Designing a nanobody against an NlpE N-terminal domain-containing protein

This site on a Spirosomataceae NlpE N-terminal domain-containing protein posed a mixed chemical problem: a binder had to cover a hydrophobic helical patch while accommodating the polar and charged side chains on nearby strands and loops. Every structure here was modelled, and every outcome was predicted from those models rather than measured.

Target sequence: MVFALHTVGNMKETILIYVSILIAGGSLSGCSDVDPERAAVIIQRDYTMCGACGGWFVQIDSVQYRADVAAPYNKEFTPVWIRFKKDESDGLKVWGRWINITSIRNRE

Starting nanobody: QLQLVESGGGLVQAGGSLRLSCTASGSTLLMGWFRQGPGKEREFVAVIDVSDGITYYVDSVKGRFTISRDNAKNTLYLQMNSLKSEDTAVYYCAAVAVTNTRDEYWGKGTRVTVSS

The two are predicted to dock like this:
């Protein structure tokens, strides 16, 4: 099952849920190979000048990660659904708790 | 507020070894070592993820330095072997606390001098 985020050319047209429609009803077991979305909040930009710093703080559960966040989601205290992978390409990325966001959409 | 206290620095001959220690006053998510050599910017050395014990090193120290942690003592170690003059620096312990995962906490540093 795939929640296809319909990318609308402007943000006024909220919520187009279609199609391959299945409801987030939990009765679906055999899910697809895609990792489930995680609830997150885009908190604020990190203006700190250091090698592991920058980007946006992203709260997922009890941990604030860092990520590059693209428009239109790069706004303070924005609730989102995301998929991500931790950036483990070097020690500074690990130290900074960097993630690479692979999908993002508004939440609530 | 998390406090970090380093020890174990000193003067050592090239080819020698030193072991640095750092005791944390509270629970940590990540701990690591950074260093600042004369006239240089502070640079990453090694990090350990406290939850799973996975470690990462800067290339210039791989095979010579080992980061480790004693969970019971809340103490981080850096075993430094085969020391070179370019390892001369102030070494800083650093951590991310579980109670505030946004901020980084830093020790005052411990000086390591490697003489030829």
């Amino acid at each position: 099952m795939v929640f296809a985020l319909h990318t609308v050319g402007n943000m006024k047209e909220t919520i187009l849920i279609y199609v391959s429609i299945l409801i987030a009803g939990g009765s679906l077991s055999g899910c697809s190979d895609v990792d489930p979305e995680r609830a997150a909040v885009i908190i604020q930009r990190d203006y700190t000048m250091c090698g592991a710093c920058g980007g946006w703080f992203v709260q997922i559960d009890s941990v604030q990660y860092r990520a590059d966040v693209a428009a239109p989601y790069n706004k303070e205290f924005t609730p989102v659904w995301i998929r991500f992978k931790k950036d483990e390409s070097d020690g500074l990325k690990v130290w900074g708790r960097w993630i690479n966001i692979t999908s993002i959409r508004n939440r609530e | 507020q998390l406090q970090l206290v380093e020890s174990g620095g000193g003067l050592v001959q090239a080819g020698g070894s030193l072991r640095l220690s750092c005791t944390a006053s509270g629970s940590t998510l990540l701990m690591g070592w950074f260093r600042q050599g004369p006239g240089k910017e502070r640079e990453f050395v090694a990090v350990i993820d406290v939850s799973d014990g996975i470690t990462y090193y800067v290339d210039s120290v791989k095979g010579r330095f080992t980061i480790s942690r004693d969970n019971a003592k809340n103490t981080l170690y850096l075993q430094m072997n085969s020391l070179k003059s370019e390892d001369t620096a102030v070494y800083y312990c650093a951590a991310v606390a579980v109670t505030n995962t946004r901020d980084e906490y830093w020790g005052k540093g411990t000086r390591v001098t490697v003489s030829s």

Numbering runs sequentially along each chain, without an antibody scheme, and residues belong to the binder unless marked as the target's. Initially L30, F34, V47, A94, V96 and E104 surrounded target W95 in the helical patch, while L29, T101 and R102 reached the strands. Each candidate was made from the running best and compared with it.

The first candidate was Y56R/E104G. Y56 had rested against target E88, G91 and V94, and E104 had hydrogen-bonded to target W95. The pair was predicted to be helpful and became the running best. R56 hydrogen-bonded to the backbone of target E88 and lay against target D90 and G91, while G104 made no lasting contact. Arginine plausibly suited this acidic loop, although the comparison could not separate the two mutations.

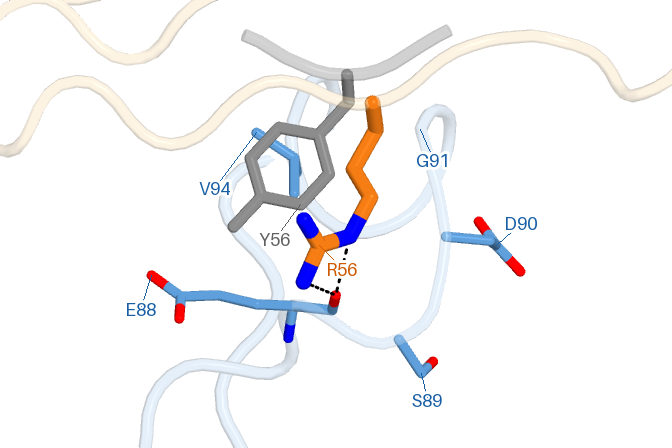
Y56R beside target E88, D90, G91 and V94, with the old side chain gray, the new one orange and target residues blue. Only one of the repeated predictions is pictured each time, with dashes for its possible hydrogen bonds; some don't hold up in repeat predictions, and the text doesn't count them.

V98H changed a valine that had no consistent contact with the target. The result was a large predicted loss, with no reliable binding pose. The contacts did not explain why.

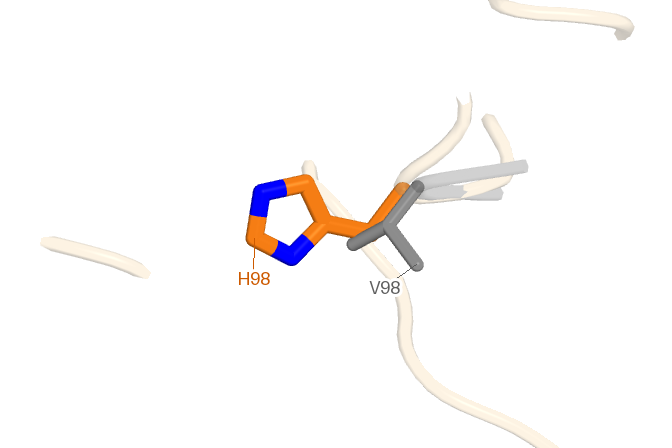
V98H laid onto the earlier pose, with no target residue close enough to draw.

I54H replaced an isoleucine that only grazed target E88. It was predicted to be very harmful, and the nanobody could not be placed with confidence. So slight a contact did not account for the effect.

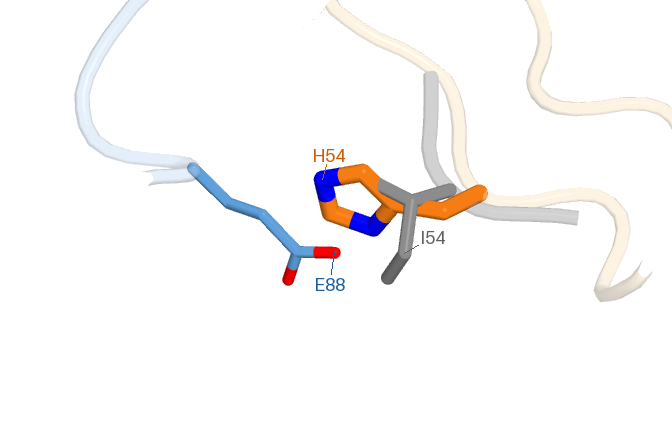
I54H beside target E88.

In D52L/T101I, the aspartate had sat near the like charge of target E88, and the threonine had touched target V63 and hydrogen-bonded to target Q64 and R97. A large predicted loss followed, without a dependable pose. Isoleucine lacks the hydroxyl that bonded to the backbone of target Q64, but either mutation could have been responsible.

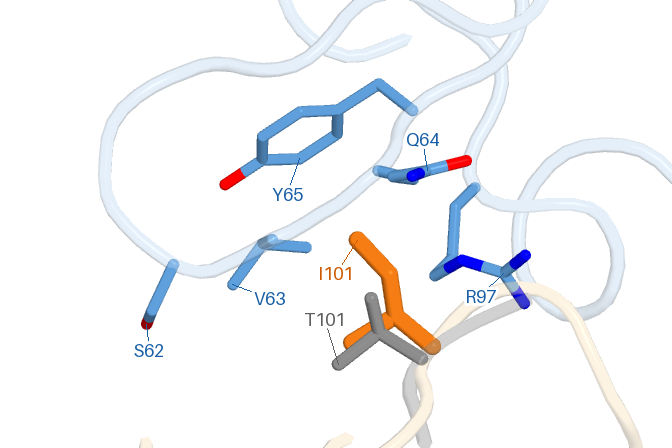
T101I laid onto the earlier pose near target V63, Q64 and R97.

A95W/V96Y enlarged two neighbours: A95 had brushed target W95, and V96 had leaned on target W95 and R97. Together they were predicted to be very harmful. The new rings kept similar contacts, but the pose shifted and the backbone of R102 lost a hydrogen bond to target R97. The added bulk may have displaced the nanobody.

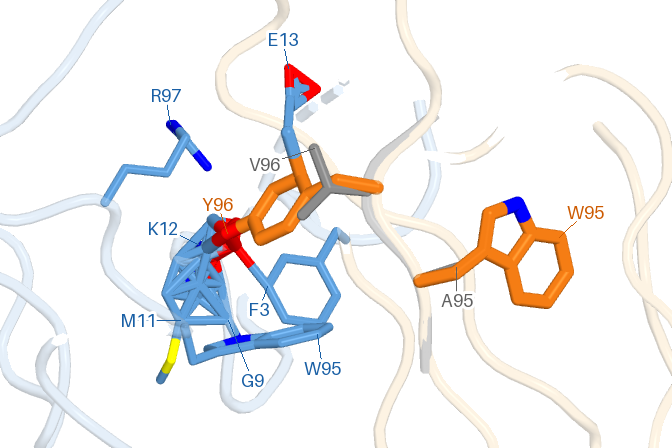
A95W/V96Y near target W95 and R97, with the old binder laid onto the new pose.

V47L lengthened a side chain nestled against target G91, V94 and W95. Although chemically conservative, it brought a large predicted loss and left the pose uncertain. The space against the helix probably fitted valine too closely to admit leucine.

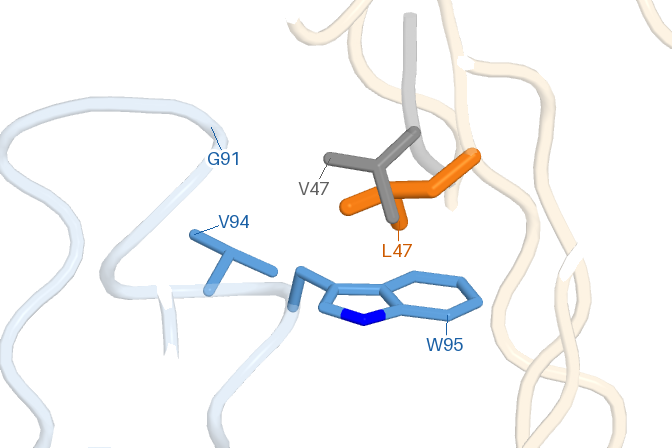
V47L beside target G91, V94 and W95.

L30E put an acid where leucine had contacted target V94, W95 and R97. The mutation was predicted to be very harmful, and no convincing complex emerged. Burying a carboxylate beside the hydrophobic patch may have cost more than pairing with the target arginine could repay.

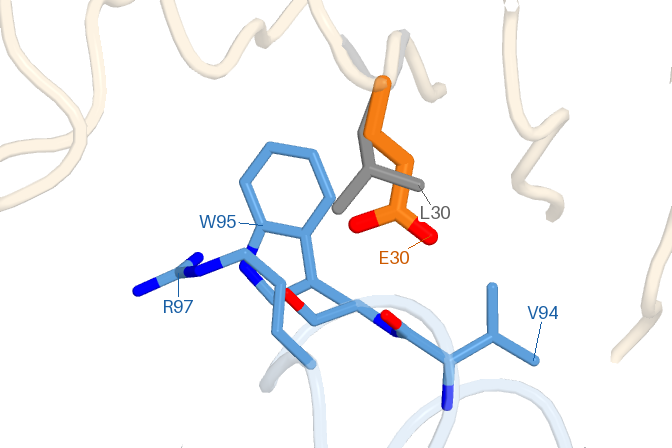
L30E laid onto the earlier pose near target V94, W95 and R97.

R102Y exchanged an arginine that lay on target F57 and hydrogen-bonded to target Q44, Q64 and, through its own backbone, target R97. This was a predicted loss. Tyrosine touched target F57 and Q64 but made none of those bonds, suggesting that the strands called for polar interactions as well as coverage.

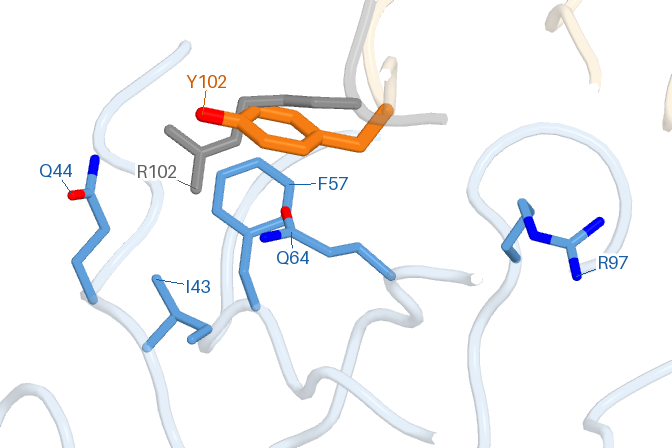
R102Y beside target Q44, F57, Q64 and R97.

R56Y/R102G changed both the arginine at target E88, D90 and G91 and the one at target Q44, F57 and Q64. The predicted loss was large, and the pose was unresolved. Removing hydrogen-bond donors from two parts of the interface was a likely cause, with each mutation's share unknown.

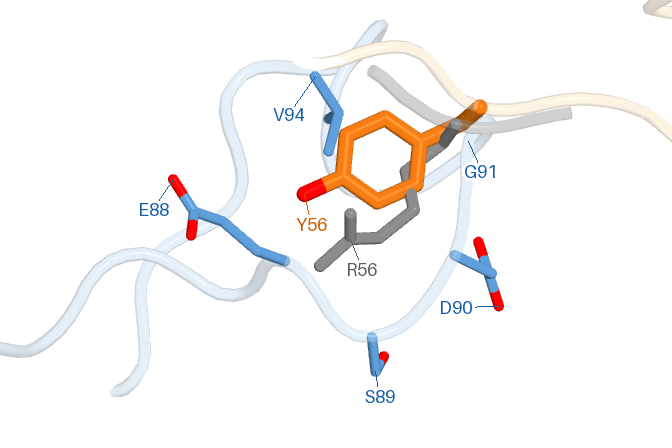
R56Y, from the paired mutation, beside target E88, D90 and G91.

I54N/A95M altered two light contacts, with target E88 and W95 respectively. The combination was predicted to be harmful. N54 gained a hydrogen bond to target E88 and R56 settled against that same residue, while M95 still only skimmed target W95. These contacts left the loss unexplained.

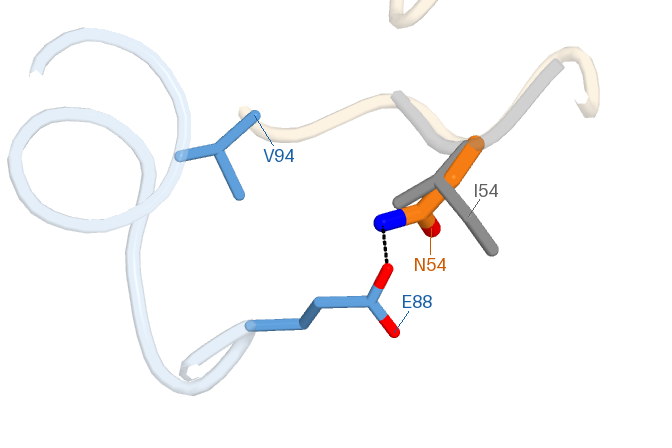
I54N beside target E88 and V94.

A94L enlarged an alanine seated directly against target W95. It gave a large predicted loss and no trustworthy pose. The methyl group probably left room for the indole ring that leucine would have crowded.

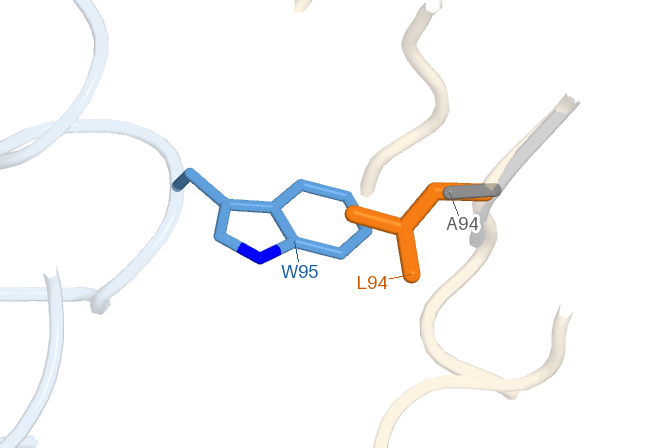
A94L laid onto the earlier pose beside target W95.

L30T placed a smaller, polar residue where leucine had met target V94, W95 and R97. A predicted gain made this the running best. T30 stayed against target W95 and hydrogen-bonded to target R97. Elsewhere, target K86 gained a hydrogen bond from S51 and a salt bridge from D52. Target R97 picked up L29 but lost its contact with V96 and its bonds to the backbones of T101 and R102. A compact, uncharged residue may have let the whole interface settle differently.

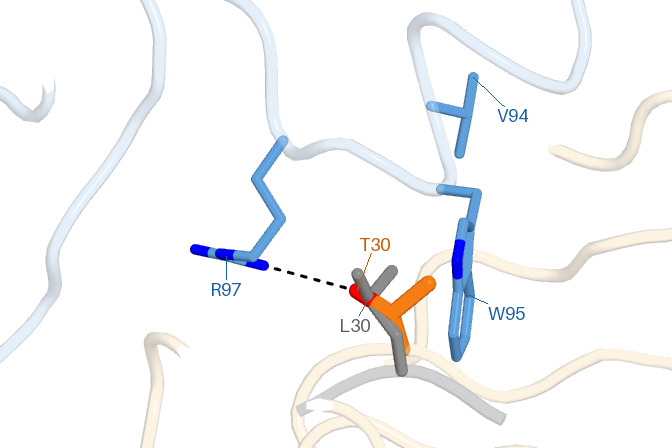
L30T beside target V94, W95 and R97.

G104V added a side chain where glycine scarcely reached target W95. It was predicted to be helpful and was carried forward. V104 pressed against that tryptophan, and the T101 backbone regained its bond to target R97, although T30 lost its bond to that arginine and V96 left target W95. Nonpolar cover for the indole ring was a plausible source of the gain.

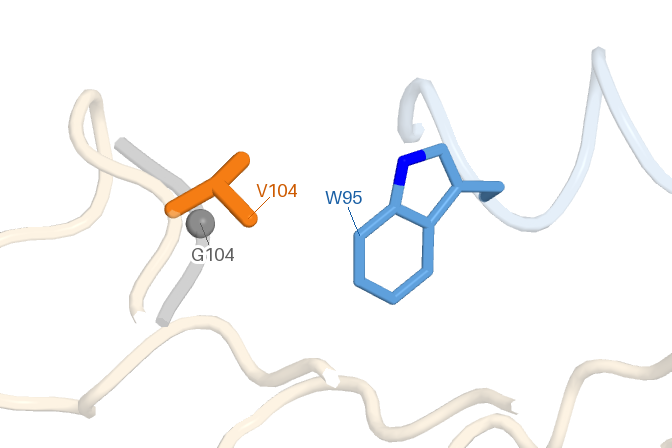
G104V beside target W95.

I54K introduced a positive charge at an isoleucine that by now rested on target E88. The outcome was a predicted loss. Lysine kept the contact and added a salt bridge, and D49 no longer sat near the like charge of target E88. These apparently favorable changes offered no explanation.

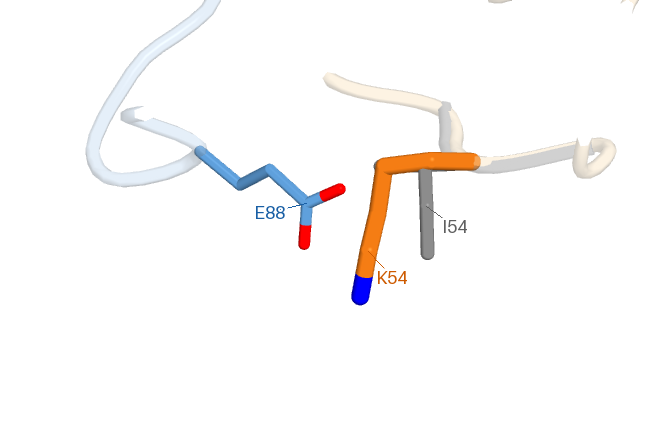
I54K beside target E88.

D52Y replaced an aspartate that paired with target K86 while lying near target E88. It was predicted to be very harmful. Tyrosine hardly reached target K86, which also lost its salt bridge to D49 and its hydrogen bond to S51. This polar cluster was apparently worth more than relief from repulsion by target E88.

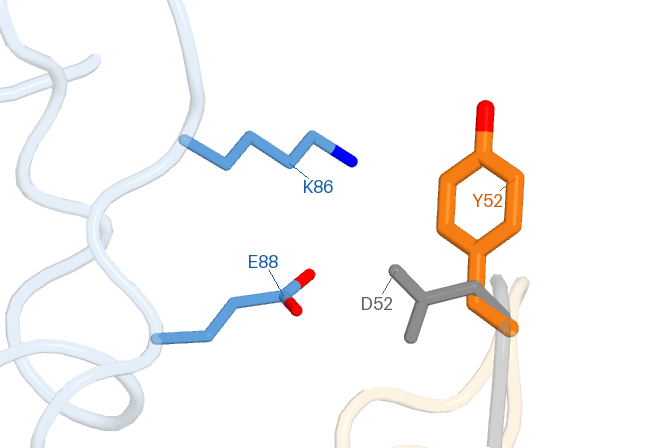
D52Y beside target K86 and E88.

V96W/T101H put rings at V96, which touched target R97, and T101, which engaged target V63, Q64 and R97. The candidate showed a large predicted loss and could not be reliably positioned. Crowding or removal of the threonine hydroxyl could have been the cause, consistent with the earlier pairs involving these positions.

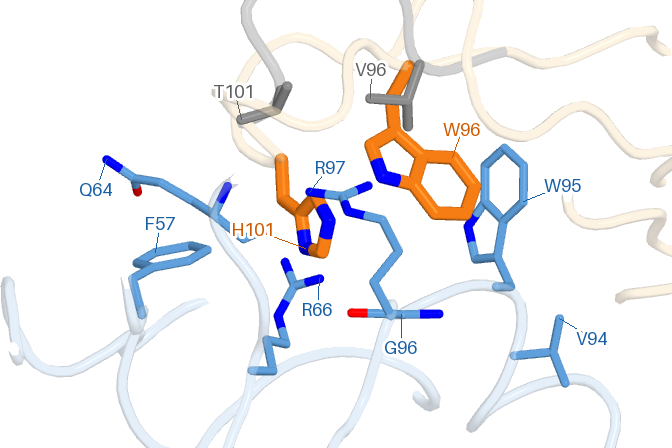
V96W/T101H laid onto the earlier pose near target F57, Q64, W95 and R97.

V47Y substituted an aromatic ring for the valine facing target G91, V94 and W95. It was predicted to be very harmful, yielding no credible pose. As with leucine, the likely problem was too little room against the helix.

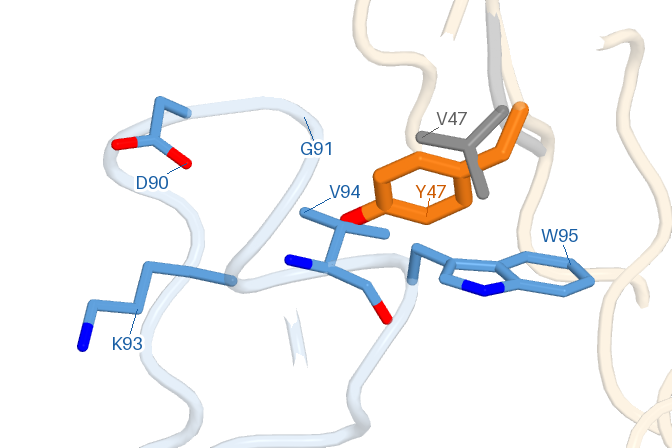
V47Y laid onto the earlier pose near target G91, V94 and W95.

R56Y restored the starting tyrosine where arginine bonded to the backbone of target E88 and touched target D90 and G91. Alone, it produced a large predicted loss and an uncertain pose. This isolated the value of arginine in the running best, probably a matter of its charge and hydrogen bonding at the acidic loop.

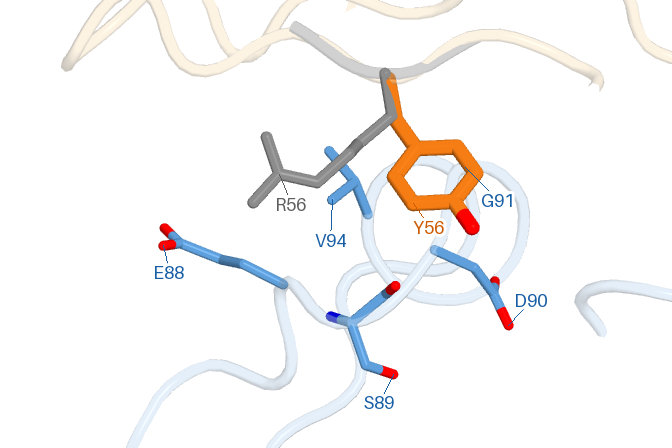
R56Y beside target E88, D90, G91 and V94.

The overall best design carried L30T/Y56R/E104V, with position 104 having passed through glycine. It represented a large predicted gain over the start, and its interface was modelled with confidence.

Final nanobody: QLQLVESGGGLVQAGGSLRLSCTASGSTLTMGWFRQGPGKEREFVAVIDVSDGITRYVDSVKGRFTISRDNAKNTLYLQMNSLKSEDTAVYYCAAVAVTNTRDVYWGKGTRVTVSS

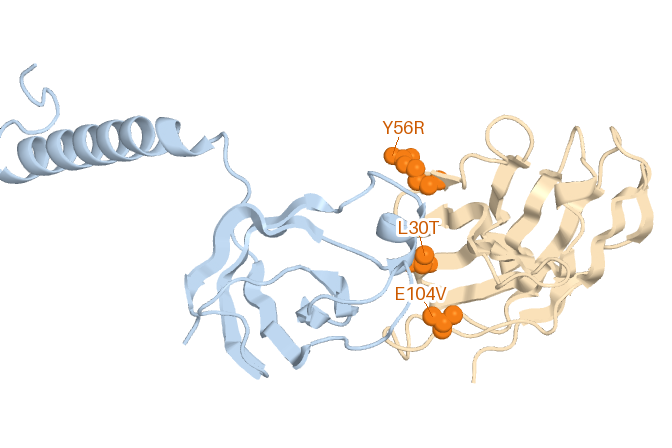
The whole final complex, with the target pale blue, the binder pale orange and side chains that differ from the start as orange spheres.

The predictions favored a binder that enclosed target W95 with compact, uncharged side chains at T30, V47, A94 and V104. F34 and F44 also lined the helical patch but were never varied. Around that core, they favored three polar anchors: arginine at 56 for the target's acidic loop, arginine at 102 for target Q44, F57 and Q64, and aspartate at 52, alongside D49 and S51, for target K86.

They disfavored extra bulk at 47 or 94, an acid at 30, and tyrosine at any of the three anchors. A95, V96 and T101 seemed best retained, though they were changed only in paired mutations, and so did I54 and V98, for reasons the contacts did not reveal. At position 54, even a new salt bridge to the target was not enough for a predicted gain.